# Tuning a minibinder against the acetylase RimI

The target is ribosomal protein S18 acetylase RimI from Flavobacteriia: METRILTQKEGMLQQLEILQQLYPDYTIEKYGTLLDDILKGNYQQIIVTENNKTIALTGVWIGTKLWCGKYVEIDNFVVHEAFRGRKIGDILIEEVNKLAKEIGANQICLDAYTTNFTAGKFYVNHGFVPKGFHFVKFLNH

The starting design is a 67-residue minibinder: FKYKLKISDDMTEEEAAKVFNEAFKAFYDSIEDKEDGEPQSDEVVKEFMELLNKNVNMFGKIALRQQ

The site combines a target helix, carrying Phe117, Lys121 and Val124, with the following loop, from Gly127 to Phe133. The binder meets it with two helices and their connecting loop. Below, residues numbered up to 67 are the binder's, and higher numbers are the target's.

All structures and outcomes here come from computational prediction, not measurement. Each round makes swaps in the baseline, the best design so far, which changes only when a variant beats it.

## Round 1

Are F20M, K25T and D29Q likely to make the binder stickier?

Prediction: No, likely less sticky.

In the baseline, Lys25 on the first helix rests against target Val124 and Asn125, Phe20 grazes Val129, and Asp29 has no steady partner. The variant cannot be placed reliably. Threonine may lack lysine's reach, but no swap is tested alone.

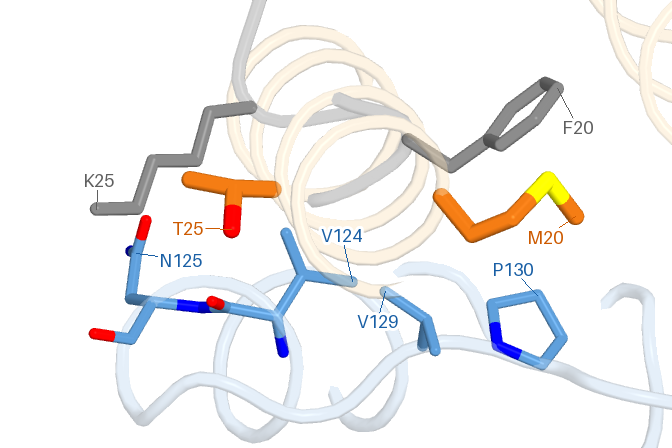
K25T and F20M overlaid on the earlier pose near Val124, Asn125 and Val129, with old side chains gray, new ones orange and target residues blue. Each close-up shows one of several predicted models, with close polar atoms joined by dashes; some don't hold up in repeat predictions, and the text doesn't count them.

## Round 2

Does a variant with E13T, I31P and V45A at least match the baseline?

Prediction: No, it falls short.

Glu13 starts out salt-bridged to target Lys131, while Ile31 and Val45 brush Phe117. Afterward, the binding position is uncertain. Losing the charge pair is one plausible cost, and constraining the loop with proline is another.

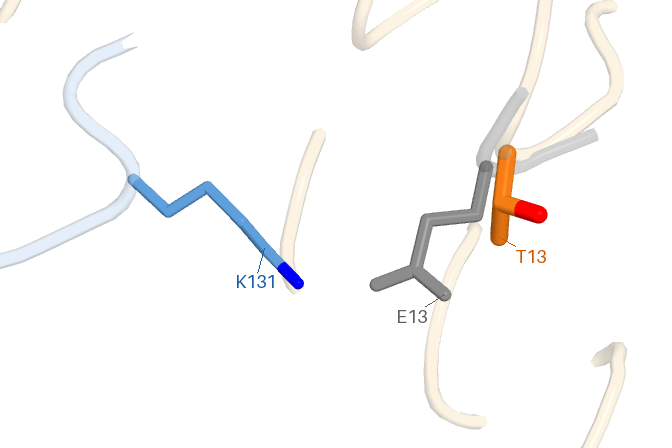
E13T overlaid on the earlier pose beside target Lys131.

## Round 3

Do A17M, Y28R and V56K improve complementarity at the interface?

Prediction: No, modelled binding worsens.

Tyr28 lies across target Phe117, Gly120, Lys121 and Val124, Val56 meets Phe133, and Ala17 skims Val129. No dependable arrangement emerges for the variant, perhaps because two positive charges land on largely nonpolar contacts.

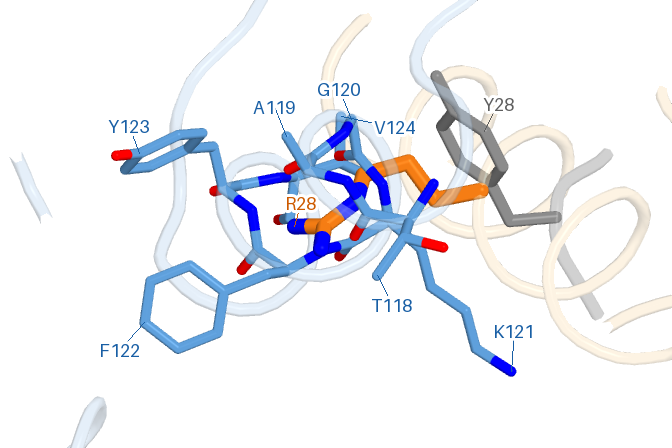
Y28R overlaid on the earlier pose near target Gly120, Lys121 and Val124.

## Round 4

With D33V and F59Y, does the binder become less sticky?

Prediction: No, it is expected to become far stickier.

In the binder's loop, position 33 trades a salt bridge with target Lys121 for packing against Phe117, Thr118 and Lys121. Lys34 gains a backbone hydrogen bond to Thr118, and Val44 reaches Phe117. Tyr59 keeps the contact with Lys131 but loses Val129. A snugger loop may explain the gain, though the swaps cannot be separated. Both enter the baseline.

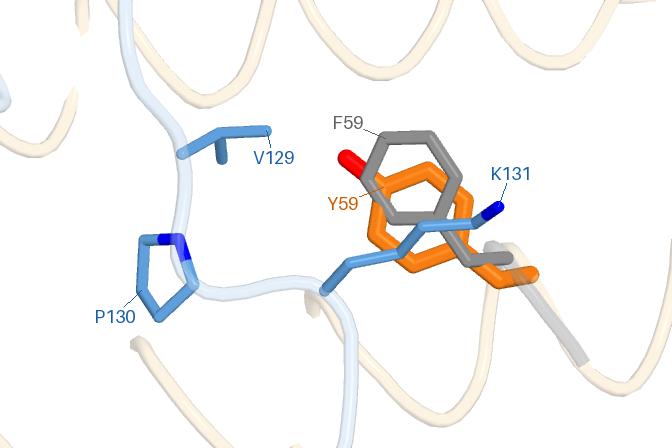
F59Y beside target Val129, Pro130 and Lys131.

## Round 5

Does F24L leave the target bound more firmly?

Prediction: No, far less firmly.

Phe24, on the first helix, spans target Val124, Val129 and Pro130. With leucine, the binder has no convincing placement. Leucine is also hydrophobic, so the ring's size and flat shape probably matter.

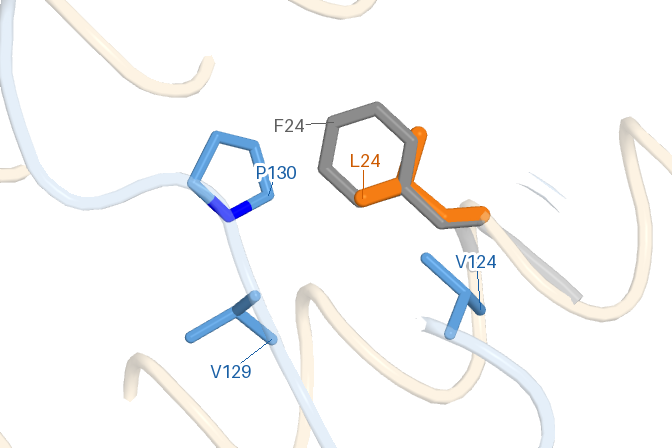
F24L beside target Val124, Val129 and Pro130.

## Round 6

Will F48D let the binder engage the target more strongly?

Prediction: No, much less strongly.

Phe48, on the second helix, sits against target Thr114 and Phe117. Aspartate leaves the complex unresolved, probably because a small, charged group is costly to bury and cannot replace the ring's packing.

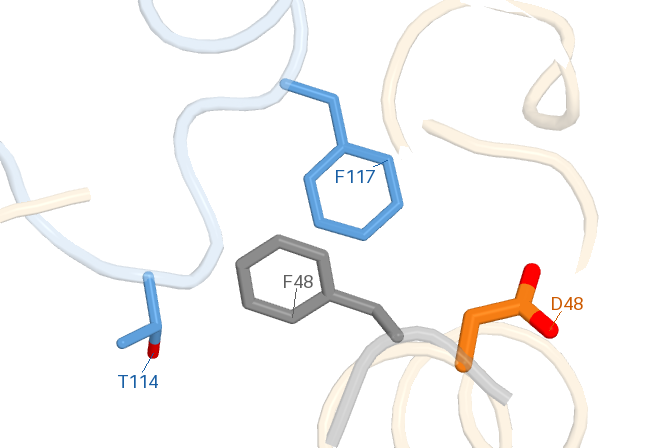
F48D overlaid on the earlier pose near target Thr114 and Phe117.

## Round 7

Is N55S likely to make the binder stickier?

Prediction: Yes, likely stickier.

Like asparagine, serine at this second-helix position hydrogen-bonds to the backbone of target Pro130. Tyr59 gains contact with Val129, while Phe24 loses it and Glu13 stops nestling against Lys131. The shorter side chain may let the helix settle better, though these mixed shifts give no clear explanation. Ser55 joins the baseline.

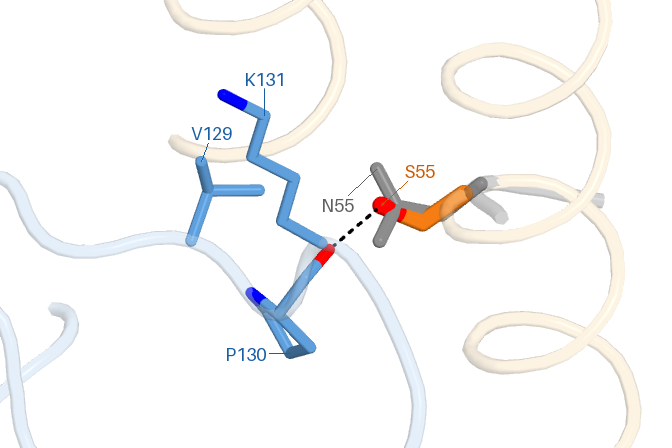
N55S beside target Val129, Pro130 and Lys131.

## Round 8

With Ser55 in place, is the F24L variant at least as good as the baseline?

Prediction: No, it falls far short.

Phe24 now touches target Val124 and Pro130, and leucine again leaves the docking uncertain. The ring's value apparently does not depend on reaching Val129.

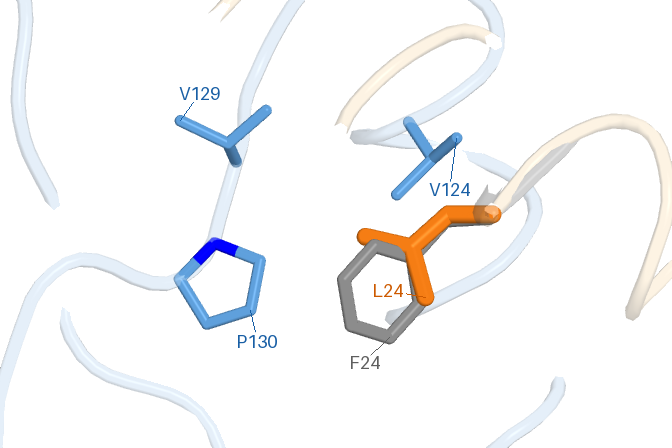
F24L with target Val124, Val129 and Pro130.

## Round 9

Do Y28F, E35P and Y59F improve the fit with the target?

Prediction: Yes, modelled binding improves.

Phe28 keeps tyrosine's partners on the target helix, Phe59 retains Val129 and Lys131, and Pro35 grazes Thr118 as glutamate did. Val33 loses Lys121, and Lys34 loses its hydrogen bond. The contacts do not explain the gain, but shedding hydroxyls could ease burial, and proline could steady the loop. All three swaps carry forward.

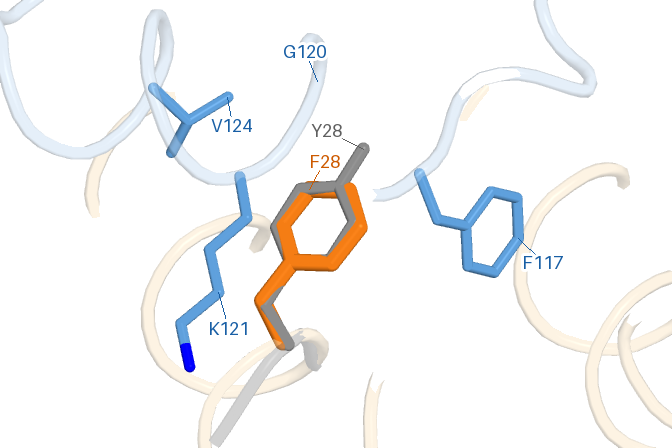
Y28F against target Phe117, Gly120, Lys121 and Val124.

## Round 10

Do F20W, K25M and D29E make the binder less sticky?

Prediction: Yes, much less sticky.

Along the first helix, Glu29 turns a glancing contact with target Lys121 into a salt bridge. Met25 keeps Val124 but loses Asn125, and Trp20 still only skims Val129. The lost contact or tryptophan's bulk may outweigh the new charge pair.

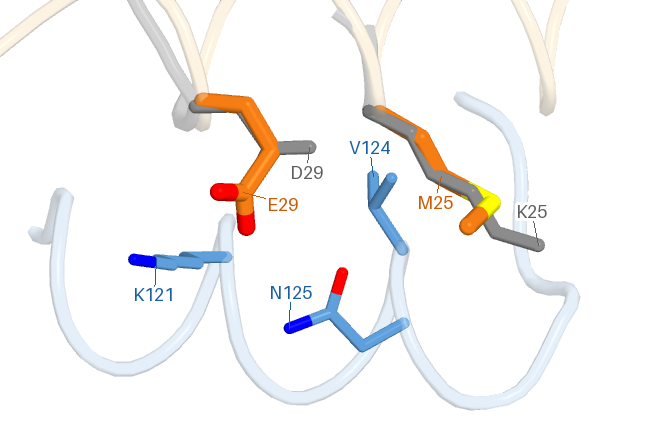
K25M and D29E near target Lys121, Val124 and Asn125.

## Round 11

Is the target held more firmly with E13L, F48W and F59Y?

Prediction: No, far less firmly.

Leucine cannot keep Glu13's salt bridge to target Lys131, and tryptophan may crowd Phe48's spot by Thr114 and Phe117. The variant has no trustworthy pose to confirm either idea. Tyr59, tolerated earlier beside Val129 and Lys131, seems a less likely cause.

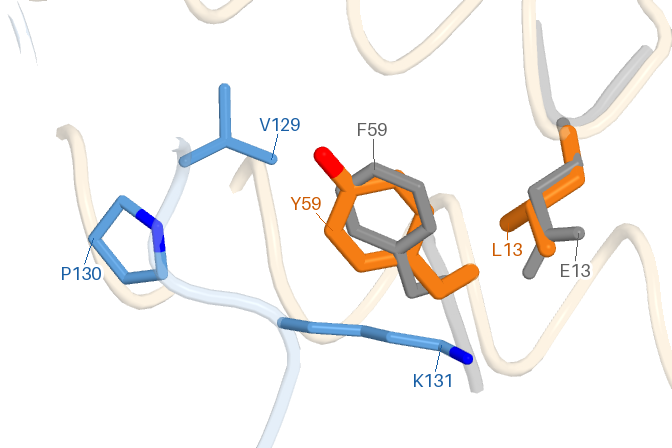
F59Y and E13L near target Val129, Pro130 and Lys131.

## Round 12

Will A17E, Q40I and S55I strengthen engagement with the target?

Prediction: No, computed binding is much weaker.

In the baseline, Ala17 brushes target Val129, Gln40 leans on Phe117, and Ser55 bonds to Pro130's backbone. The variant's placement is unclear. Isoleucine's side chain cannot supply that hydrogen bond, and Glu17 would bring charge near a nonpolar residue, so either could contribute.

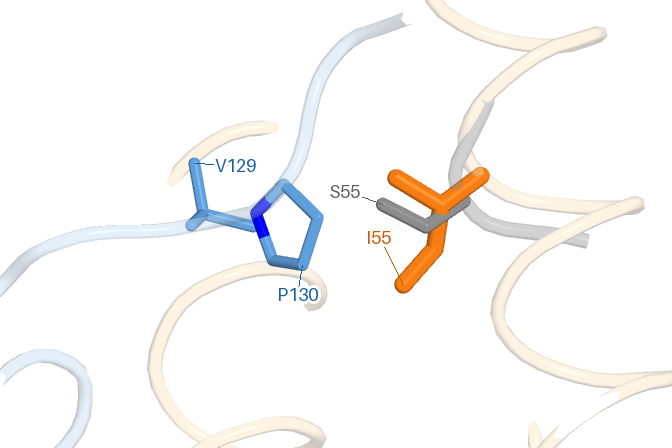
S55I overlaid on the earlier pose near target Val129 and Pro130.

## Round 13

Are E13D, F28D and Q40I likely to give a stickier binder?

Prediction: No, likely far less sticky.

Phe28 covers the target helix from Phe117 to Val124, Gln40 adjoins Phe117, and Glu13 pairs with Lys131. No reliable complex emerges after the swaps. Replacing the broad ring with a charge is a natural suspect, though it is not isolated.

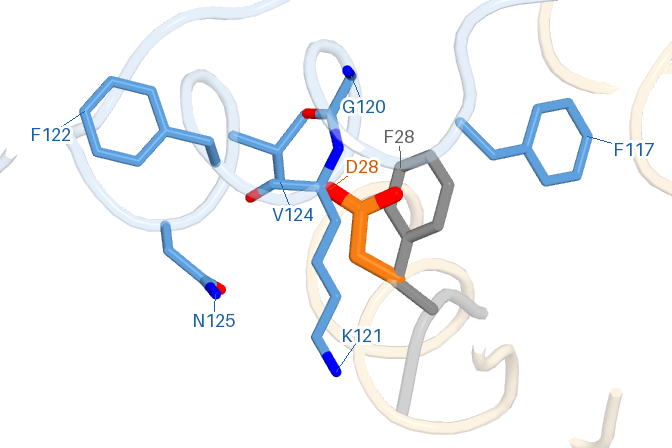
F28D overlaid on the earlier pose near target Phe117, Gly120, Lys121 and Val124.

## Round 14

Does F59V clear the bar set by the baseline?

Prediction: No, it misses by a wide margin.

Phe59, on the second helix, touches target Val129 and Lys131. Valine keeps only Lys131, and a new contact between binder Asp36 and target Asn116 does not compensate. Tyrosine also lacked Val129 in round 4, so lost bulk may matter more than that particular contact.

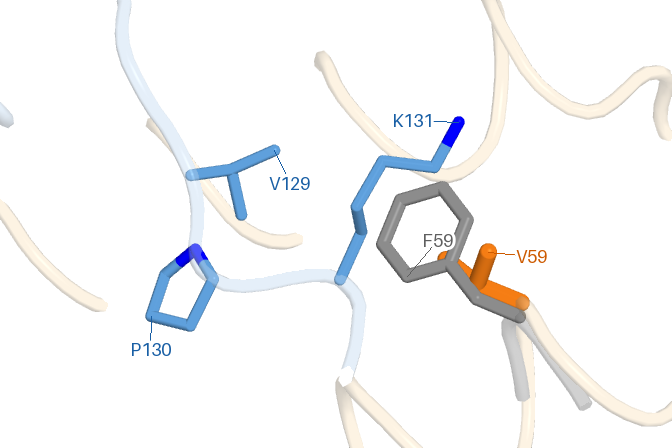
F59V beside target Val129, Pro130 and Lys131.

## Round 15

Do F28Y and P35L make the interface more complementary?

Prediction: No, modelled binding worsens sharply.

Phe28 lies on the target helix and Pro35 lightly touches Thr118, but the variant cannot be positioned with confidence. Earlier baselines accommodated Tyr28, which hints that losing proline matters, although the swaps may interact.

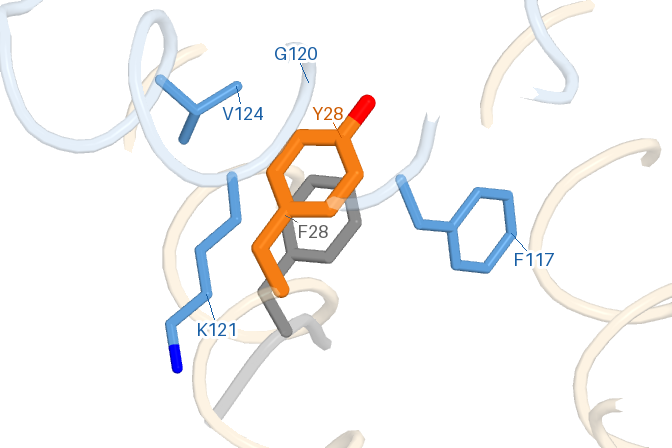
F28Y overlaid on the earlier pose near target Phe117, Gly120, Lys121 and Val124.

## Round 16

With E13D and I31L, does the binder lose stickiness?

Prediction: Yes, it is less sticky.

The shorter Asp13 loses the salt bridge and scarcely reaches target Lys131. Leu31 still meets Phe117, but Val33 no longer does. Either loss could account for the decline.

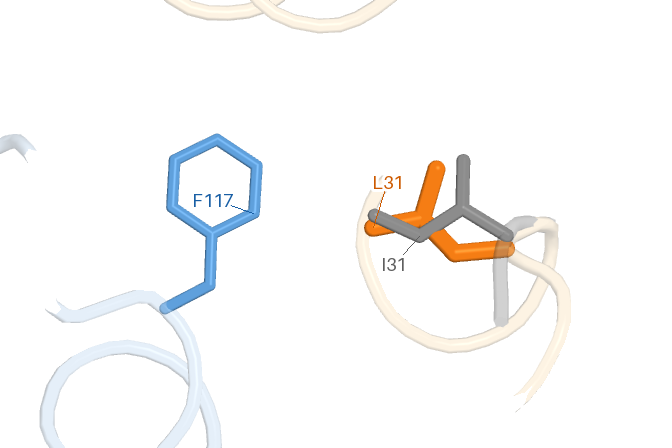
I31L beside target Phe117.

## Round 17

Does V56D leave the target more firmly bound?

Prediction: No, less firmly.

Val56, on the second helix, contacts target Lys131, Gly132 and Phe133. Aspartate loses Lys131 despite its opposite charge, while binder Leu52 picks up Phe133. This spot seems to prefer a nonpolar side chain.

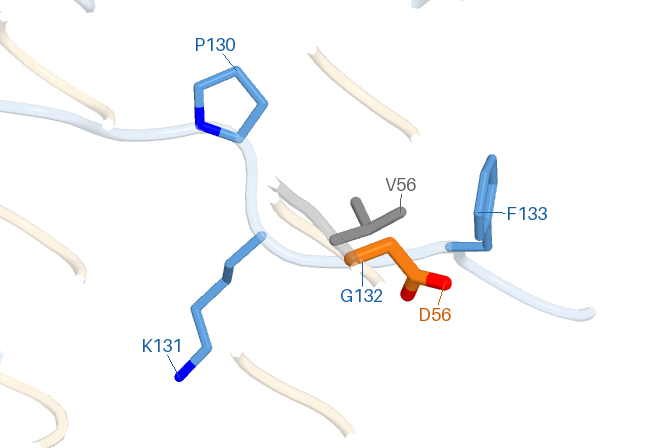
V56D near target Lys131, Gly132 and Phe133.

## What this target wants

The best design is the one from round 9: FKYKLKISDDMTEEEAAKVFNEAFKAFFDSIEVKPDGEPQSDEVVKEFMELLNKSVNMFGKIALRQQ

It carries Y28F, D33V, E35P and N55S, has a confidently modelled interface, and is predicted to bind far better than the start.

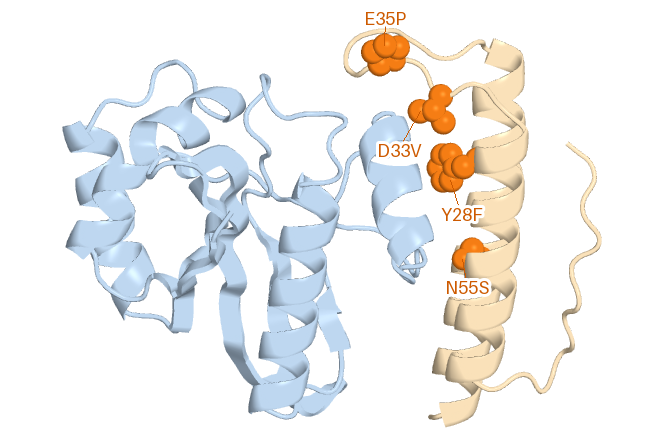
The final complex, with the target pale blue, the binder pale orange and side chains that differ from the start as orange spheres.

The predictions favor phenylalanines at binder positions 24, 28, 48 and 59, with single swaps supporting 24, 48 and 59. They also favor largely nonpolar company for target Phe117, including binder Phe27, Ile31, Val33 and Val44, and a valine at 56 against the target loop. Proline at 35 may help shape the binder's own loop.

The favored polar contacts appear to depend on reach: a small hydrogen-bond donor at 55 for Pro130's backbone, and probably glutamate at 13 for Lys131. Binder Asn21 bonds to the backbone of Val124 and Phe128, though no swap tests it.

The predictions argue against shrinking the aromatic anchors, putting charge on nonpolar contacts, or assuming that an added salt bridge will make a better design.